# A minibinder for an SGNH esterase, one swap at a time

A methionine sits on a helix of our target, an SGNH hydrolase-type esterase domain-containing protein from Bacillota. Helices 3 and 4 of a 71-residue minibinder meet over it, covering a nonpolar patch fringed with arginines. Every structure and every change in binding here is computed, not measured.

Target sequence: MLLWIITSWRLIMSIHEDFEDCPLQNIIRDGGMMNIFRTIGCIGDSLASGEFEYWDNGQKGYWDFYEYSWGKQIERITGISVTNFSRGGMTAFHMYQEADKQDGPNADIAHLFDPFNLKQGYIIALGVNDLKGKNNLNDLYEGNVGSAKTDICLEDYNKNANTFVGWYAKIIQRIQKMQPHTKFFLVTMPDEGTGNWKEESHAKALHEIADYLKNCYVIDLYHEAPKYDEEFRSKYFCGHMNAMGYLLTAHYFMTYIDWIIRHNVHDFRFVQFIGSDKIPFALGKEAAEKQQQENDKKNAAKEKVLVSGMSND

Starting binder: SIEEEILEALMKIKDEDDEDKVKELQRELARYIKENGYEDSLQDVFVMFVERGVANARAAKILLNVDLEIQ

Backbone model:
């Protein structure tokens, strides 16, 4: 009787499309299953770089406090090596265009596409400046957010359309070409409760990208986080996030990534081999030999870059 | 099964309070896996952790540490 009752409840739950298990229902204290990663890259704007607004003698300014960024908070909590490829005002367009051409003292994003600096997984928090920045959607993308099926060329990312989707996907595809099993966590804008169509459009675009590209998963703040309304912002923002906002965001990302791993467990069974020169033992002999050949090419490219210092072939 | 043997070893490590003993047990398990070519079985145990509801941050870290010792 008890086993039948338990079995019947599980069957009833499987029939319903509305699940009680929501990604942010129970915020975790420690990285959970995210702890299978050794290295994580953060690709983002001022919210990823830990930018604060401040007042000095009545004049507003901005500082990047990387120690308070949500990426650095994740690193301290979990011990995962978290690298920040972020800068205030960043867009998907500028991230791609500037990562190889960065000169001078601010070189943090200049190593994004370096074959010797690839990470096992990436959290991408881009889109606010692209869609909500003054004139940016029009100036960068001719007014087009875009769509995955029309804008992403799977065979050659250099043929992607000039849209937000096209440039966002191009970042992912370039990294995937160098390291195919890399995991990507795509962060949507939160719902601010103002009816801003750009927030929903961004969430839709990121879901389309994740459905269309391999190894992409959405951290859907728009649908799953509390509304970032005036009351929420009074606690966690001072224009930009305050220190509590960055800490909360770190816990949201760890909680959501734990949920993603638990619901896609077979996708994550080989995370420790990402970026390794070792043959993935679960792929079989023929597949392992192919992977070894790809790793040998990658290592040769890394050595060539280091030796030349000035050119890539 | 080999997967169940590895799971039992990982659960024993997860329950151990002495961190020096934890490190020793992780190295011993990694050696056993590597010497016998059970690396694929270890990855199947990762799936078993999640499906049996025993996965947590500590279990994930122990699994990672065993993988690192194998490498």
């Amino acid at each position: 009787m008890l086993l039948w009752i338990i079995t019947s409840w599980r069957l009833i739950m499987s029939i319903h499309e509305d699940f009680e298990d929501c990604p942010l229902q129970n915020i975790i204290r420690d990285g959970g299953m995210m702890n299978i990663f050794r290295t994580i890259g953060c690709i983002g704007d001022s919210l990823a770089s830990g930018e604060f607004e401040y007042w000095d003698n009545g004049q507003k300014g901005y500082w990047d406090f990387y120690e308070y960024s949500w990426g650095k908070q994740i690193e301290r909590i979990t011990g995962i090596s978290v690298t920040n490829f972020s800068r205030g005002g960043m867009t998907a367009f500028h991230m791609y265009q500037e990562a190889d051409k960065q000169d001078g003292p601010n070189a943090d994003i200049a190593h994004l596409f370096d074959p010797f600096n690839l990470k096992q997984g990436y959290i991408i928090a881009l889109g606010v400046n692209d869609l909500k920045g003054k004139n940016n959607l029009n100036d960068l993308y001719e007014g087009n957010v875009g769509s995955a099926k029309t804008d992403i060329c799977l065979e050659d990312y250099n043929k992607n359309a000039n849209t937000f989707v096209g440039w966002y996907a191009k970042i992912i595809q370039r990294i995937q070409k160098m390291q195919p099993h890399t995991k990507f966590f795509l962060v949507t804008m939160p719902d601010e409760g103002t009816g801003n169509w750009k927030e929903e459009s961004h969430a839709k675009a990121l879901h389309e990208i994740a459905d269309y590209l391999k190894n992409c998963y959405v951290i859907d703040l728009y649908h799953e986080a509390p509304k970032y309304d005036e009351e929420f912002r009074s606690k966690y923002f001072c224009g930009h996030m305050n220190a509590m906002g960055y800490l909360l965001t770190a816990h949201y990302f760890m909680t959501y990534i734990d949920w993603i791993i638990r619901h896609n467990v077979h996708d994550f069974r080989f995370v420790q081999f990402i970026g390794s020169d070792k043959i993935p033992f679960a792929l079989g002999k023929e597949a392992a030999e192919k992977q070894q050949q790809e790793n040998d090419k990658k290592n040769a490219a890394k050595e060539k870059v280091l030796v030349s210092g000035m050119s890539n072939d | 099964s080999i997967e169940e043997e590895i799971l039992e070893a990982l659960m024993k490590i997860k329950d151990e309070d002495d961190e020096d003993k934890v490190k020793e047990l992780q190295r011993e398990l990694a050696r056993y896996i590597k010497e016998n070519g059970y690396e694929d079985s270890l990855q199947d145990v990762f799936v078993m952790f999640v499906e049996r509801g025993v996965a947590n941050a500590r279990a994930a870290k122990i699994l990672l540490n065993v993988d690192l010792e194998i490498q």

Each step makes one swap in the baseline, the best binder so far.

## Helix 3 and the target's C-terminal stretch

If you make Asp40Ile in this binder, predicted binding falls sharply. The aspartate, on helix 3, rests against target Phe281, while the isoleucine variant cannot be placed reliably on the target. A branched, nonpolar side chain may be a poor fit here, and Asp40 stays.

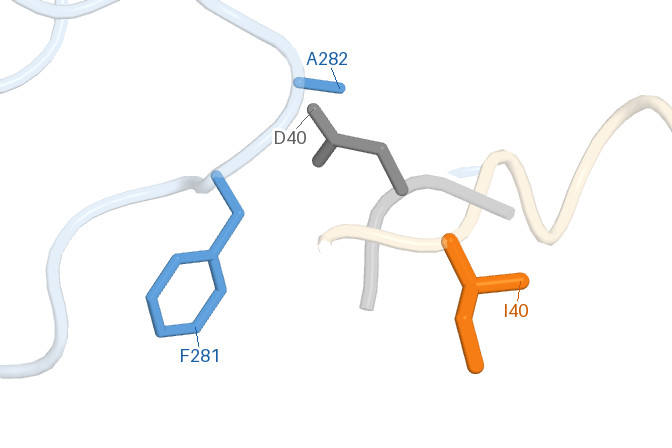
Asp40Ile overlaid on the baseline pose near target Phe281 and Ala282, with the old side chain gray, the new one orange and target residues blue. In every panel, a dashed line is a polar contact in that particular model; the text follows the consensus of the predictions, so the two can differ.

## The face of helix 4

With Lys61His in place, modelled binding is weaker than the baseline's. The lysine hydrogen-bonds to target Asn35 and the backbone of target Thr78; the variant has no trustworthy pose. Histidine is probably too short and rigid to reach those partners.

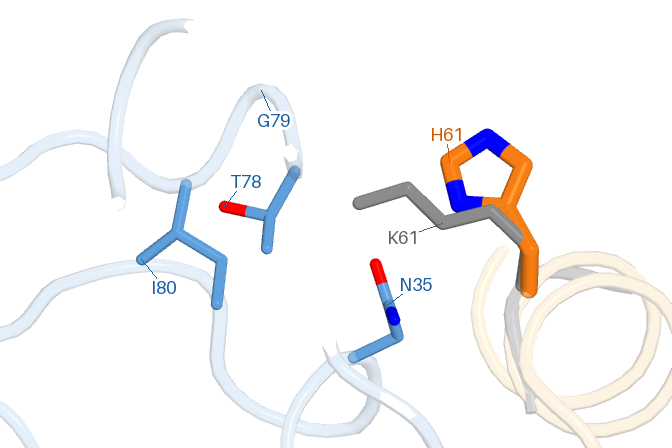
Lys61His overlaid on the baseline pose, beside target Asn35 and Thr78.

For Leu64Asn, the prediction is a large gain over the baseline. Leucine simply lies against target Arg38. Asparagine hydrogen-bonds to that arginine and to the backbone of target Asn35 and Phe37, and touches target Gln272. An amide both donates and accepts hydrogen bonds, which likely suits this exposed backbone. Nearby, binder Asp67 gains a salt bridge to Arg38, while binder Lys61 loses its hydrogen bond to Asn35. The swap joins the baseline.

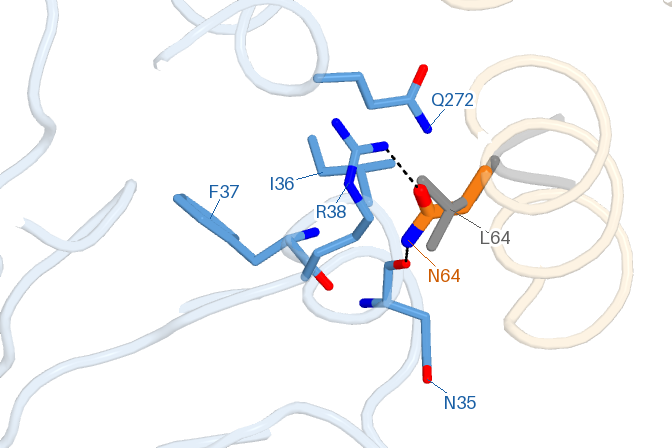
Leu64Asn among target Asn35, Phe37, Arg38 and Gln272.

Make Asp67Val, and computed binding goes up. Valine gives up the salt bridge with target Arg38 but still sits against target Gln272 and Phe273, whose ring may prefer a nonpolar neighbour. Binder Ala60 gains contact with target Ile36 and a backbone hydrogen bond to Gln272, as binder Gln43 loses its own bond to Gln272. Val67 is carried forward.

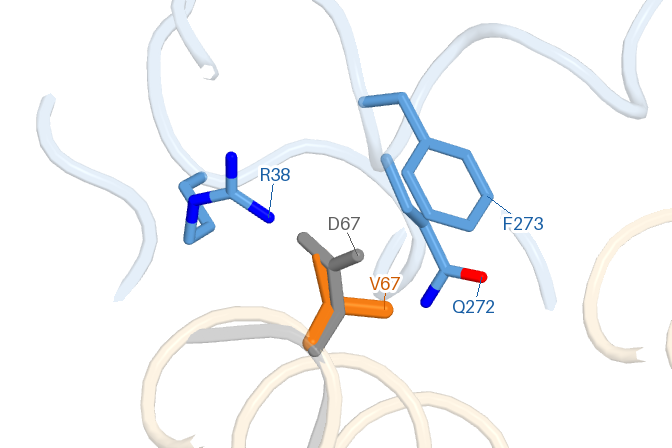
Asp67Val near target Arg38, Gln272 and Phe273, with the old binder overlaid on the new pose.

With Val67Gln, predicted binding is much weaker. Glutamine touches the same target residues, but the binder shifts. Its Asp40 loses a salt bridge that the baseline makes to target Lys278, and its Gln43 and Ala60 part from target Phe273 and Ile36, respectively. A new contact between binder Gln71 and Lys278 apparently cannot compensate.

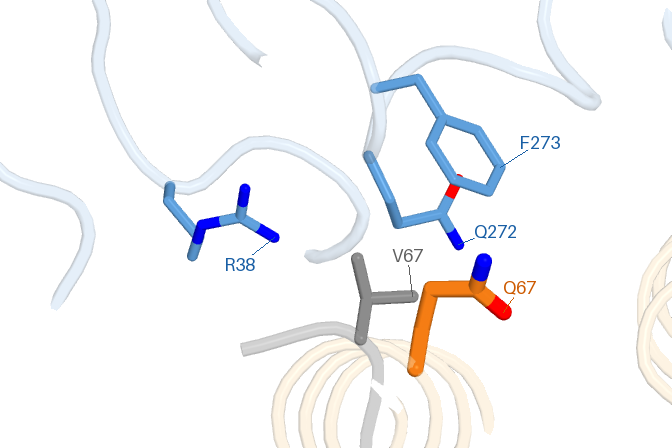
Val67Gln beside target Arg38, Gln272 and Phe273.

Asn64Arg is examined next, and the computed result is parity with the baseline. Arginine drops asparagine's hydrogen bonds to target Arg38 and Gln272 but still bonds to target backbone, at Asn35, Phe37 and Thr78. Binder Lys61 loses its bond to Thr78, and binder Ala60 also sheds contacts. Reaching the backbone may be what both side chains offer over leucine. Asn64 stays.

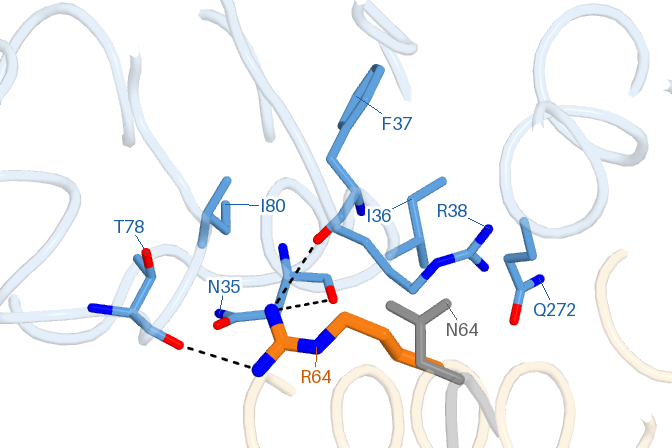
Asn64Arg among target Asn35, Phe37, Arg38, Thr78 and Gln272.

## Along helix 3

If you make Asp40Glu, predicted binding stays put. Glutamate keeps the charge but holds no lasting target contact, so aspartate's salt bridge to target Lys278 seems to contribute little. The baseline is unchanged.

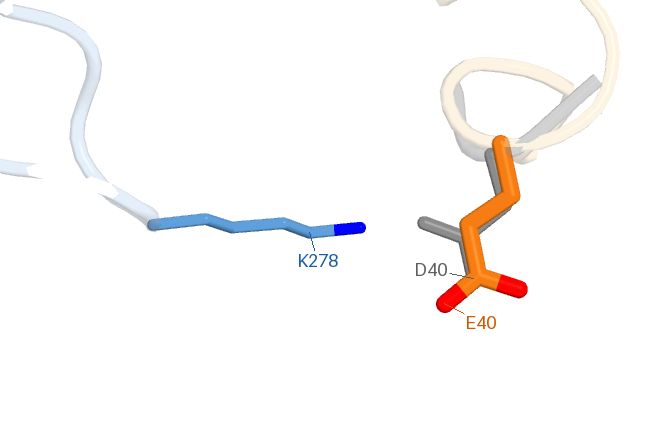
Asp40Glu near target Lys278.

With Phe46His in place, modelled binding is far weaker. Phenylalanine nestles among target Met33, Ile36, Val265, Phe268 and Arg269, whereas the histidine variant finds no dependable placement. Burying a smaller, polar ring in this largely hydrophobic pocket is probably costly.

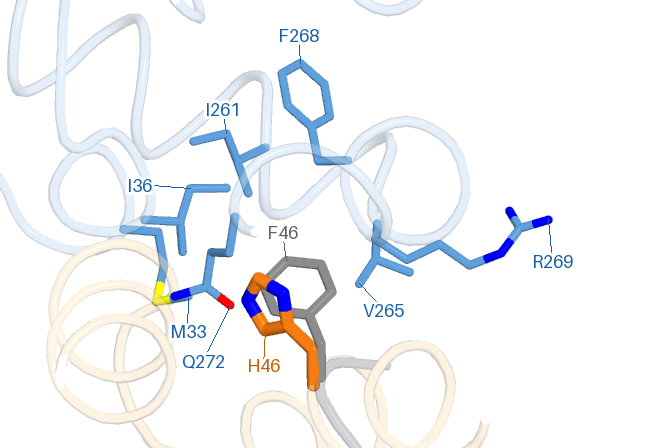
Phe46His overlaid on the baseline pose, among target Met33, Ile36, Val265, Phe268 and Arg269.

## Around target Gln272

For Leu63Asp, on helix 4, the prediction is a large loss. Leucine only grazes target Gln272, yet with aspartate the whole pose becomes uncertain. So light a contact hardly explains the drop; the cost may lie in putting a negative charge at the edge of the interface.

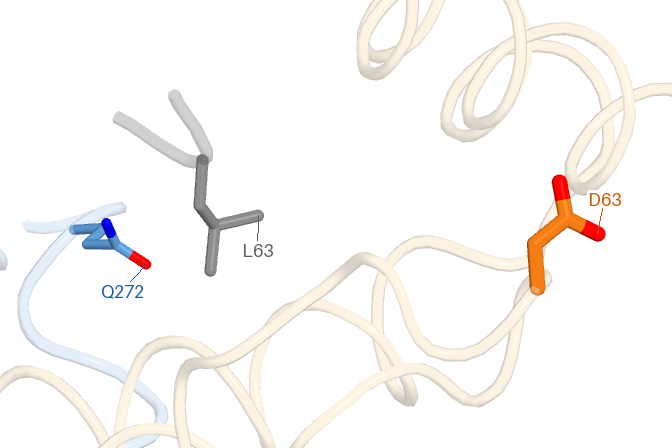
Leu63Asp overlaid on the baseline pose, beside target Gln272.

Make Val67Leu, and expected binding holds level. Leucine covers target Gln272 and Phe273 as valine does, though binder Asn64 loses touch with target Ile36. This fits a preference for nonpolar side chains over aspartate or glutamine here. Valine remains.

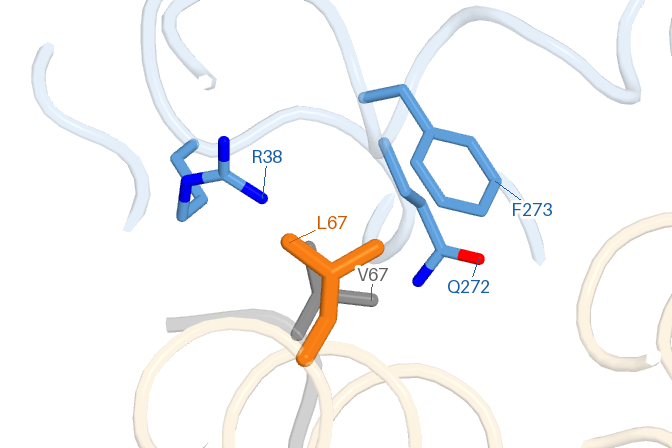
Val67Leu beside target Arg38, Gln272 and Phe273.

## The rim and the outer surfaces

With Glu4Trp, computed binding is about the same as the baseline's. Neither side chain on helix 1 makes steady contact with the target, so the big ring presumably has nothing to grip. The swap is not kept.

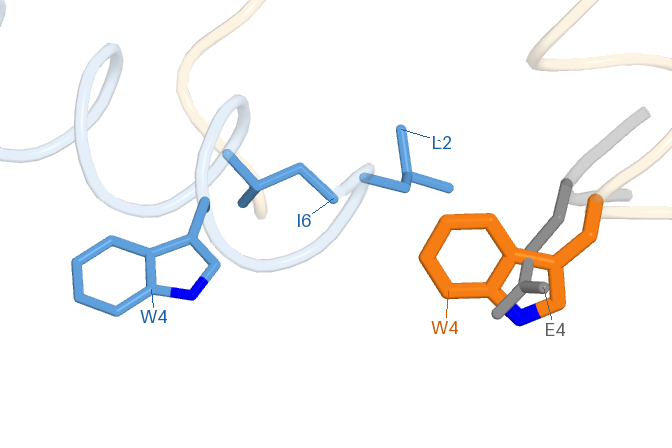
Binder Glu4Trp, shown with the target's Leu2, Trp4 and Ile6.

For Ala55Glu, in the loop between helices 3 and 4, the predicted result is a loss. Alanine touches target Met33 and hydrogen-bonds through its backbone to target Arg262. Glutamate still touches Met33 but trades that bond for packing and a salt bridge with Arg262, while binder Ala60 slips off target Ile36. An exposed ion pair may be worth less than the close fit it replaces.

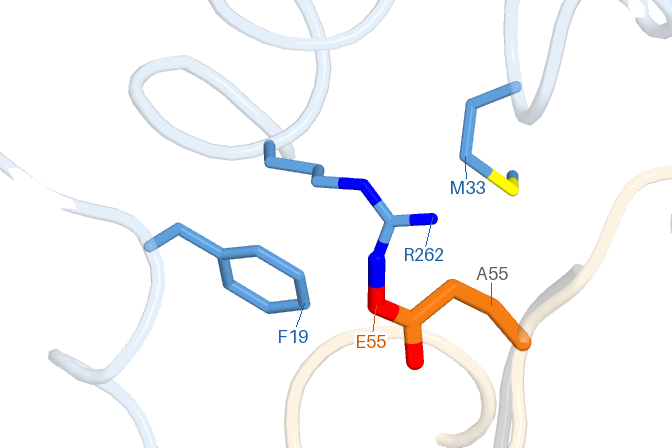
Ala55Glu near target Phe19, Met33 and Arg262.

If you make Leu63Ser, modelled binding hardly moves. Serine turns the glancing contact with target Gln272 into a hydrogen bond. Since a small polar residue is tolerated, aspartate's trouble here more likely comes from charge than from lost bulk. Leu63 stays.

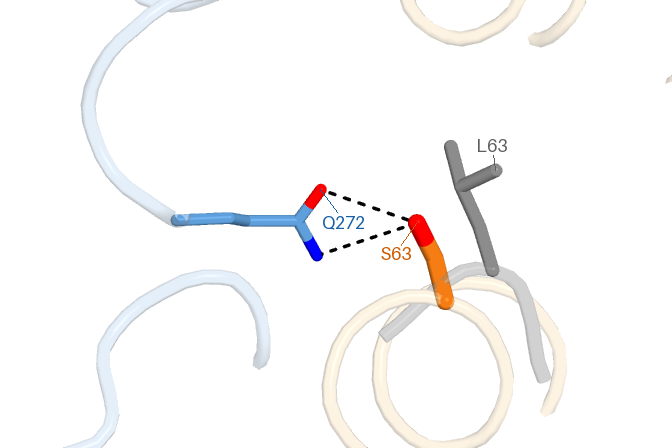
Leu63Ser beside target Gln272.

With Arg52Lys on helix 3, predicted binding roughly matches the baseline's. Both residues are positive, and neither engages the target consistently. Binder Ala60 loses contact with target Ile36, and binder Asn64 its hydrogen bond to target Gln272, at no evident cost. Arginine is retained.

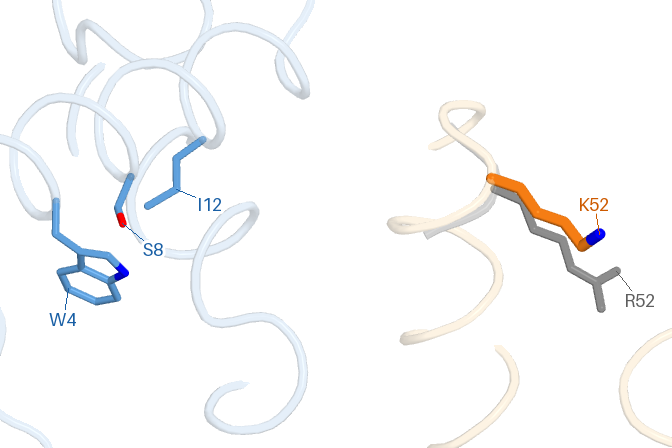
Arg52Lys, shown with target Trp4, Ser8 and Ile12.

For Asp40Val, the computed result is a steep loss. Where aspartate pairs with target Lys278, valine leaves the binder without a reliable pose. It echoes isoleucine, and since glutamate drops the salt bridge harmlessly, the branched, nonpolar side chain is the likelier culprit.

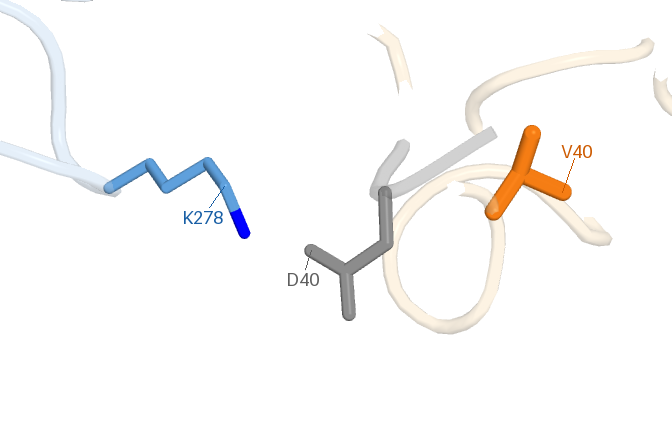
Asp40Val overlaid on the baseline pose, near target Lys278.

Make Ala59Leu on helix 4, and predicted binding rises. The contacts do not explain it: neither residue steadily touches the target, and neighbouring Ala60 loses its hold on target Met33, Ile36 and Gln272. Leucine might improve the binder's own packing, but that is a guess. The swap enters the baseline.

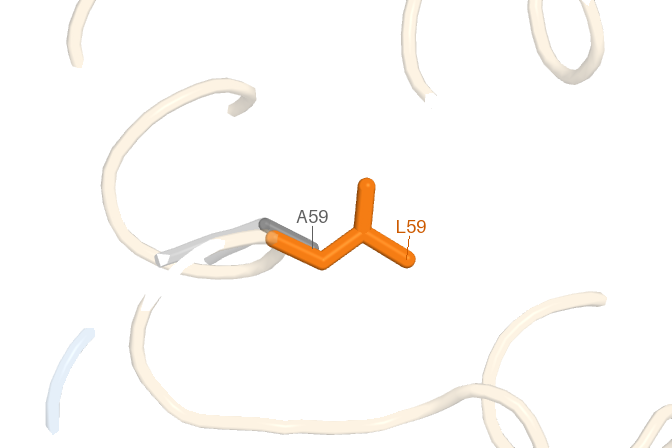
Ala59Leu, with no target residue near enough to draw.

With Asp40Ser in place, expected binding is about the same as the baseline's. Serine gives up the salt bridge to target Lys278 and finds no regular partner, while binder Ala60 regains its contacts with target Ile36 and Gln272. Polarity, even without charge, seems enough here. Asp40 stays.

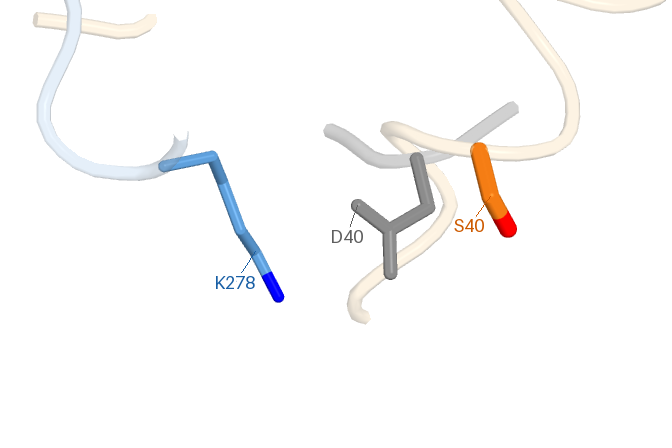
Asp40Ser near target Lys278.

## The whole interface

The best design carries Ala59Leu, Leu64Asn and Asp67Val. It is predicted to bind far better than the start, with a confidently modelled interface.

Final binder: SIEEEILEALMKIKDEDDEDKVKELQRELARYIKENGYEDSLQDVFVMFVERGVANARLAKILNNVVLEIQ

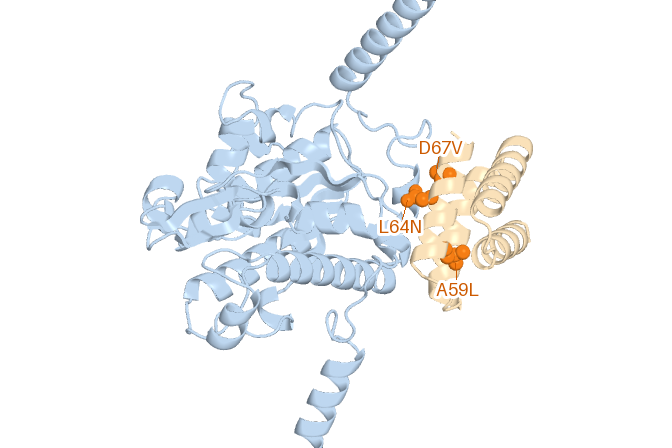
The final complex, with the target pale blue, the binder pale orange and side chains that differ from the start as orange spheres.

The predictions favor a hydrophobic anchor on binder helix 3: Phe46 in the pocket by target Met33, flanked by the untested Val47 and Val50. On helix 4, they favor lysine over histidine at 61, asparagine or arginine at 64 to hydrogen-bond to the backbone around target Asn35, and valine or leucine at 67 against target Phe273. Binder position 55 does better with alanine than glutamate, 59 with leucine than alanine, and 40 with something polar.

They argue against valine or isoleucine at 40, histidine at 46, aspartate at 63 and glutamine at 67. Nor do they reward salt bridges for their own sake: despite the arginines around this site, the modelled target seems to want hydrogen bonds for its exposed backbone and nonpolar cover for its hydrophobic side chains.